# Mutating a minibinder against a bacterial antitoxin domain

The starting design is a 64-residue minibinder that rests its second and third helices, and the loop before helix 2, against a bacterial antitoxin Xre/MbcA/ParS-like toxin-binding domain-containing protein.

Target sequence: MSTLTEILSTDKIPAGEVSVFIKEIIQNTGVTEKTLAQAIGMSESQLHRMISKKSGNYRKHTVRPLERIAILVEEARKTLTAKGAKKWLNTPNPYLHDVAPILCLRSDKELEKVLSILASIKYGFPA

Starting design: MTLEEKKEELKKGLLEMGPEYMAKPFELISKAAEELAKNEEERKEYLSEFLDVVREVQKEWFTQ

Binder positions run to 64, and every residue numbered higher belongs to the target. On helix 2, binder F26 nestles among target Y95, S120, I121 and A127. On helix 3, K44 lies along target residues 77 to 81, S48 hydrogen-bonds to T81, L47 and L51 meet the hydrophobic L80 and I121, and D52 forms a salt bridge with K87.

All structures and outcomes here reflect a computational model's picture of the interface, and none is a laboratory measurement. Each variant is made from the running best, initially the starting design, and compared with it.

## M22Q + S48D

Binder M22 lies against target Y95 and bonds to it through its backbone, while S48 hydrogen-bonds to the backbone and side chain of T81. Given M22Q + S48D, the binder is predicted to bind better, and both mutations are carried forward.

Q22 keeps the contacts of methionine, and D48 keeps the bonds of serine while adding packing against T81. A closer fit there may help, although neither mutation is tested alone.

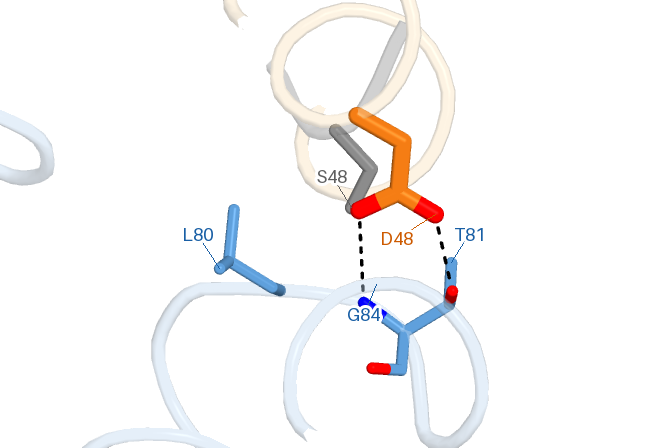
S48D beside target L80, T81 and G84, with the old side chain in gray, the new one in orange and target residues in blue. Here and below, any dashes link polar atoms that lie close in one sampled model; some don't hold up in repeat predictions, and the text doesn't count them.

## L47I + D48T

Binder L47 rests on target I121, and D48 holds T81. According to the model, L47I + D48T likely diminishes binding, so the running best stands.

I47 only grazes the target, and T48 retains just the bond to the T81 backbone. Both side chains branch close to the main chain, which may suit this helix and its fit less well.

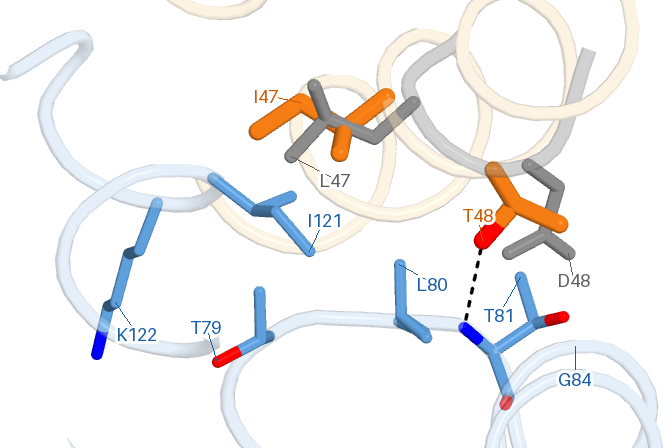
L47I + D48T with target T79, L80, T81 and I121.

## S30M

Binder S30 hydrogen-bonds to the target backbone at K122 and G124. S30M appears to have no effect on predicted binding and is not kept.

M30 lies against Y123 and G124 instead, and binder R43 loses its bond to K122. The new packing may offset the missing hydrogen bonds.

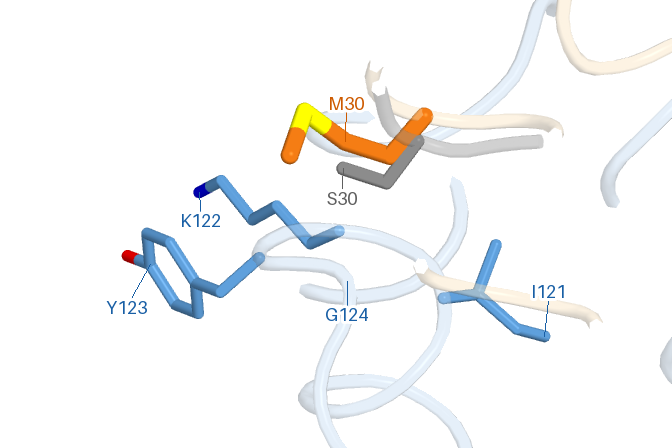
S30M next to target I121, K122, Y123 and G124.

## Q22L + D48E

Binder Q22 contacts target Y95, and D48 bonds to T81. The computed binding of Q22L + D48E is far weaker than that of the running best, and the variant is dropped.

L22 keeps its backbone bond to Y95 but loses the packing. E48 still bonds to T81 and also reaches L80 and G84, while the bonds from binder S30 to G124 and R43 to K122 disappear. The longer glutamate may nudge the helices out of position, though Q22L could share the cost.

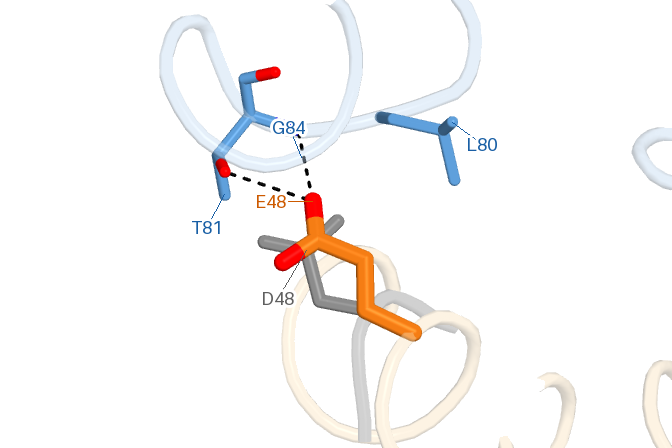
D48E against target L80, T81 and G84.

## F26Y + R43D

Binder F26 sits among target Y95, S120, I121 and A127, and R43 bonds to the K122 backbone. With F26Y + R43D, the binder is expected to bind far worse, so neither is kept.

The model cannot place this variant reliably, leaving no contacts to interpret. Plausibly, aspartate is a poor substitute for a hydrogen-bond donor, or the tyrosine hydroxyl is hard to accommodate in this design.

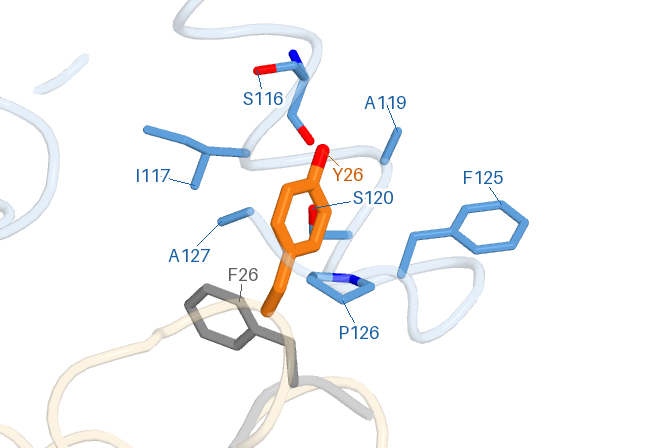
F26Y, laid onto the earlier design's pose, near target I117, S120, F125 and A127.

## E27R + D48E

Binder E27 touches target G124, and D48 engages T81. The model indicates that E27R + D48E likely reduces binding greatly, and the running best is unchanged.

R27 still touches G124, and E48 again spreads over L80, T81 and G84. The recurrence casts suspicion on glutamate's extra length, although the charge reversal at position 27 may also matter.

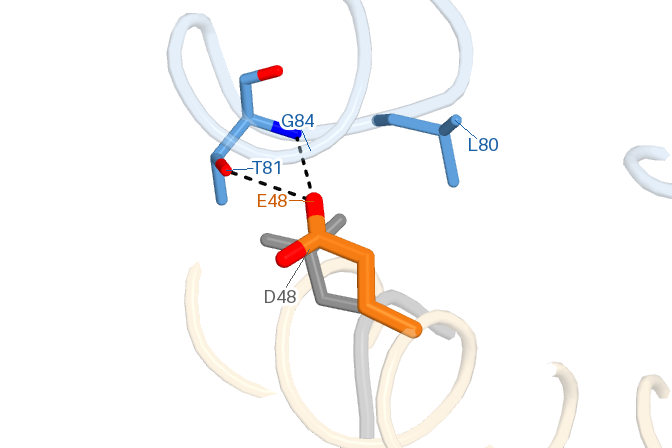
D48E in this variant, with target L80, T81 and G84.

## D48L + L51W

Binder D48 bonds to target T81, and L51 meets L80 and I121. D48L + L51W appears to impair predicted binding severely and is discarded.

L48 contacts L80 and G84, but its side chain cannot hydrogen-bond to T81. W51 reaches W88, N93, Y95 and I121, while binder S30 and R43 lose their bonds to the target backbone. The lost T81 anchor, the bulk of tryptophan or both may be responsible.

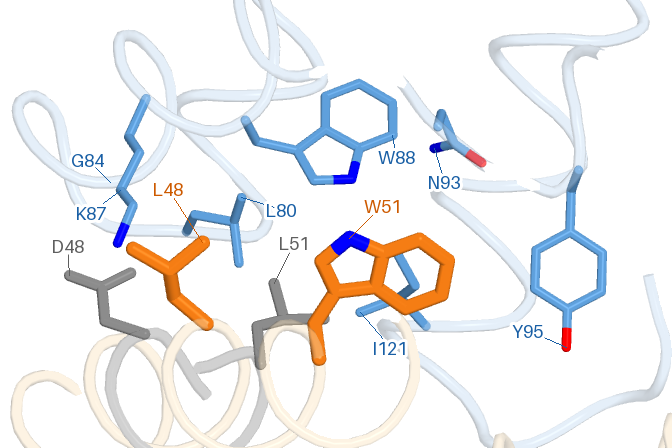
D48L + L51W among target L80, G84, W88, N93, Y95 and I121.

## A23G + F62A

Binder A23, in the loop, touches target P126, and F62, late in helix 3, touches P94. Modelled binding of A23G + F62A is stronger than that of the running best, which this variant replaces.

G23 only brushes F125, P126 and A127, and A62 has no stable contact. The contacts do not explain the gain, although glycine may let the loop settle more easily.

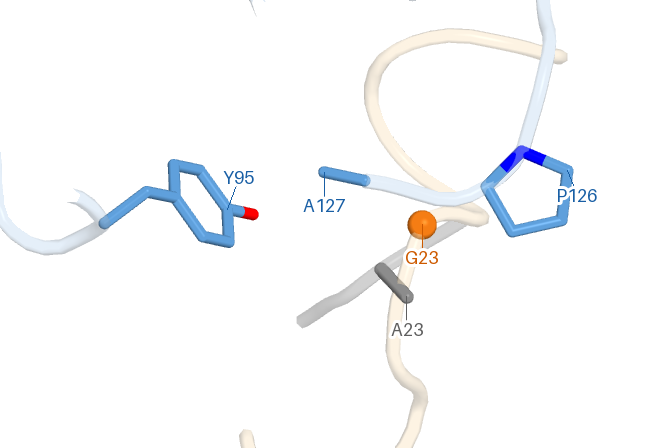
A23G near target Y95, P126 and A127.

## K44F + L51W

Binder K44 bonds to the backbone of target R77 and runs along K78 to T81, while L51 contacts L80 and I121. If given K44F + L51W, the binder is predicted to bind far worse, so the pair is rejected.

No dependable binding arrangement emerges. Phenylalanine lacks lysine's hydrogen-bonding tip, and both new rings may crowd this face of helix 3.

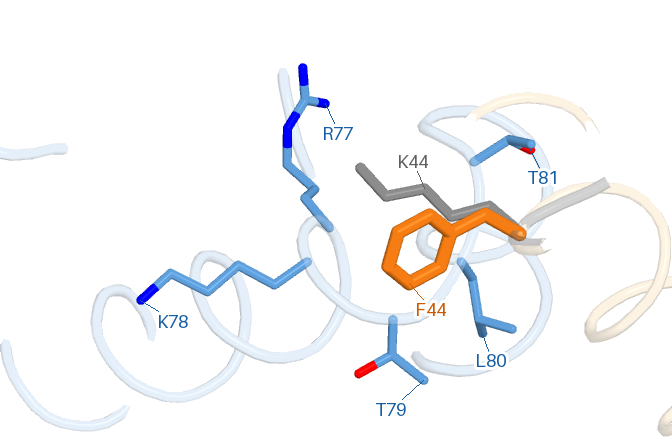
K44F, laid onto the earlier design's pose, beside target R77 to T81.

## L47V + R55L

Binder L47 now only skims target T79, L80 and I121, and R55 lies against K87 despite their shared positive charge. By the model's account, L47V + R55L likely weakens binding sharply, and it is not adopted.

V47 remains marginal, and L55 leaves K87 for faint contact with W88, N93 and P94. Any relief of repulsion seems outweighed, perhaps because the shorter side chains fill the interface less well.

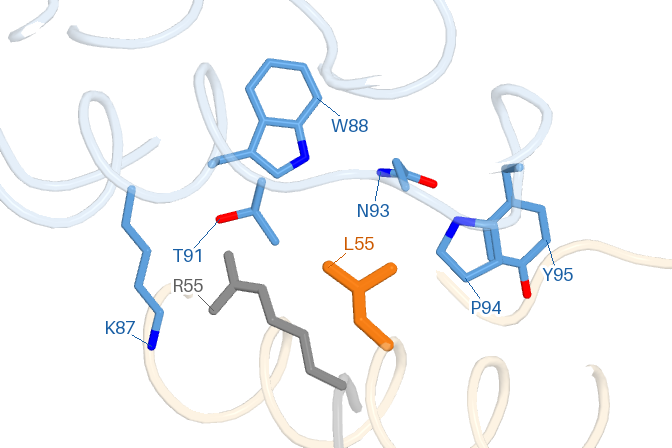
R55L with target K87, W88, N93 and P94.

## P25E

Binder P25, early in helix 2, makes only glancing contact with target Y95. P25E appears to improve predicted binding and joins the running best.

E25 hydrogen-bonds to Y95 and packs against it. The backbone of binder G23 now bonds to Y95 and to the A127 backbone, and L47 regains I121. This lone mutation probably helps both by giving the tyrosine a polar partner and by letting the adjacent loop seat more closely.

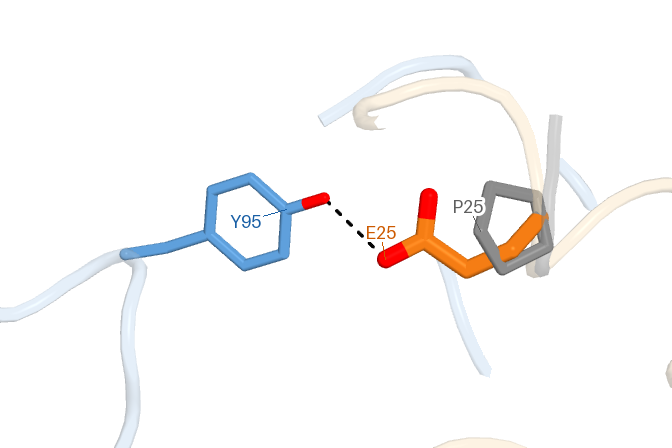
P25E beside target Y95.

## L47Y + D48V

Binder L47 contacts target I121, and D48 bonds to T81. For L47Y + D48V, computed binding is far weaker than for the running best, which stays in place.

The binder shifts on the target. Y47 still meets I121, but V48 trades T81 for L80, K87 and W88, and the bond from G23 to A127 is lost. Removing the polar anchor while enlarging its neighbor may cause the displacement.

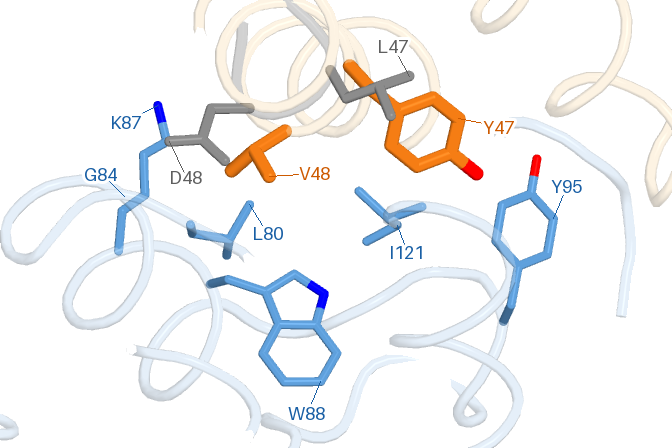
L47Y + D48V, with the old binder laid onto the new pose, near target L80, K87, W88 and I121.

## D48E + L51Y

Binder D48 holds target T81, and L51 rests on L80 and I121. With D48E + L51Y, the binder is expected to bind much worse, so the variant is set aside.

E48 bonds to T81 and the G84 backbone, and Y51 bonds to N93 while contacting W88 and I121. Binder S30 and R43, however, lose their bonds to the target backbone. As with earlier enlargements here, local contacts may come at the expense of overall fit.

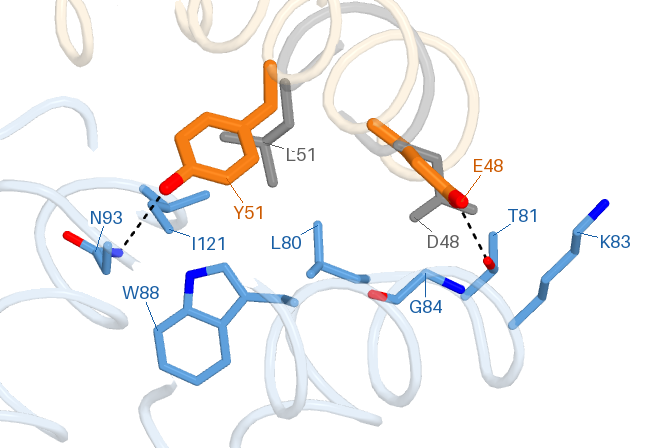
D48E + L51Y among target T81, G84, W88, N93 and I121.

## G23A + K44L

The backbone of binder G23 bonds to target Y95 and A127, and K44 spans R77 to T81. The model suggests that G23A + K44L likely diminishes binding greatly, and neither mutation is retained.

The binder's placement is too uncertain to read contacts from. Leucine cannot make lysine's bond to R77, and both variants replacing K44 end this way, which implicates that position without isolating it.

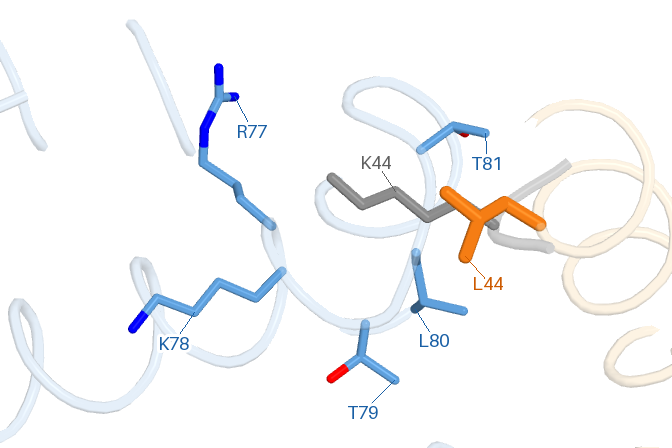
K44L alongside target R77 to T81.

## S30F + D48S

Binder S30 bonds to the backbone of target K122 and G124, and D48 to T81. S30F + D48S appears to leave predicted binding about the same and is not carried forward.

F30 lies across K122, Y123 and G124, exchanging hydrogen bonds for packing much as methionine does. S48 preserves the T81 bonds, suggesting that a short polar side chain matters more there than a negative charge.

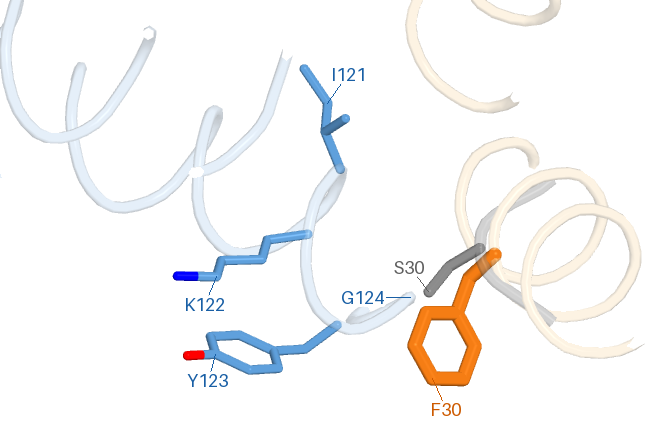
S30F against target I121, K122, Y123 and G124.

## G23P + F26Y

Binder G23 bonds to target Y95 and A127, both of which F26 contacts along with S120 and I121. Modelled binding of G23P + F26Y is on par with that of the running best, which is retained.

P23 gives up the backbone bonds but leans on Y95. Y26 bonds to N93 and packs among Y95, I117, S120 and I121, which may compensate. This tolerance points toward R43D as the liability in F26Y + R43D, although the surrounding sequence differs.

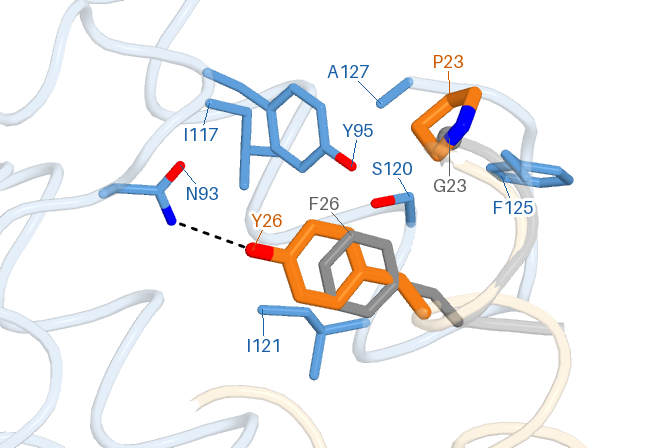
G23P + F26Y with target N93, Y95, I117, S120 and I121.

## F26A + D48H

Binder F26 fills the space between target Y95, S120, I121 and A127, and D48 bonds to T81. Given F26A + D48H, the binder is predicted to bind far worse, and the variant is dropped.

The model finds no trustworthy placement. Alanine probably leaves a gap where the ring sits, and histidine may be too large beside T81, but their effects cannot be separated.

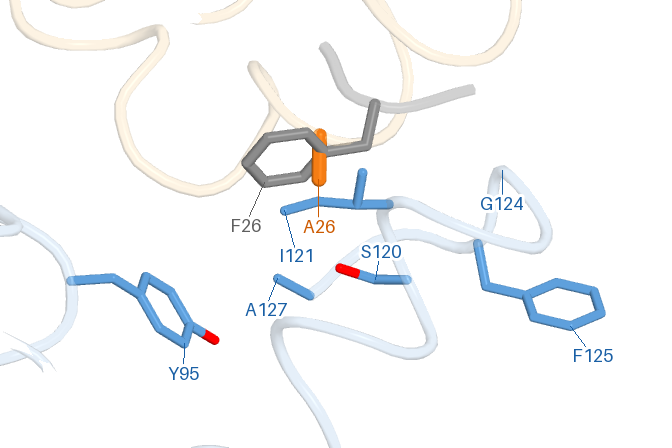
F26A amid target Y95, S120, I121 and A127.

## M22Q + A23G + P25E + S48D + F62A

The overall best is the design reached with P25E, which carries these five mutations. Its interface is modelled with confidence, and its predicted binding is far better than that of the starting design.

Final design: MTLEEKKEELKKGLLEMGPEYQGKEFELISKAAEELAKNEEERKEYLDEFLDVVREVQKEWATQ

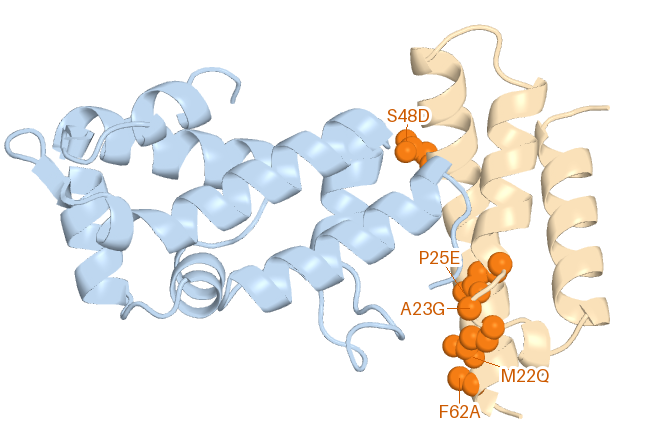
The final complex, with the target in pale blue, the binder in pale orange and side chains that differ from the start as orange spheres.

## What the predictions favor

Around target Y95 and the C-terminal tail, the predictions favor an aromatic ring at binder position 26 and glutamate at 25, the only gain traced to a single mutation. Glycine at 23 allows backbone bonding, though proline is tolerated alongside Y26. Position 30 accepts either a hydrogen-bonding serine or a larger hydrophobic residue, and the ring at 62 seems dispensable.

Along helix 3, they favor aspartate or serine at 48 to bond with target T81, lysine at 44 to reach the R77 backbone, and leucines at 47 and 51 facing the L80 and I121 patch. The best design also keeps R43, R55 and the salt bridge from D52 to target K87.

They disfavor longer, branched or nonpolar residues at 48, bulky aromatics at 51, hydrophobic replacements for K44, an acid at 43 and loss of the ring at 26. Because these cautions come from paired mutations, they are firmest where the pattern recurs, at positions 44, 48 and 51.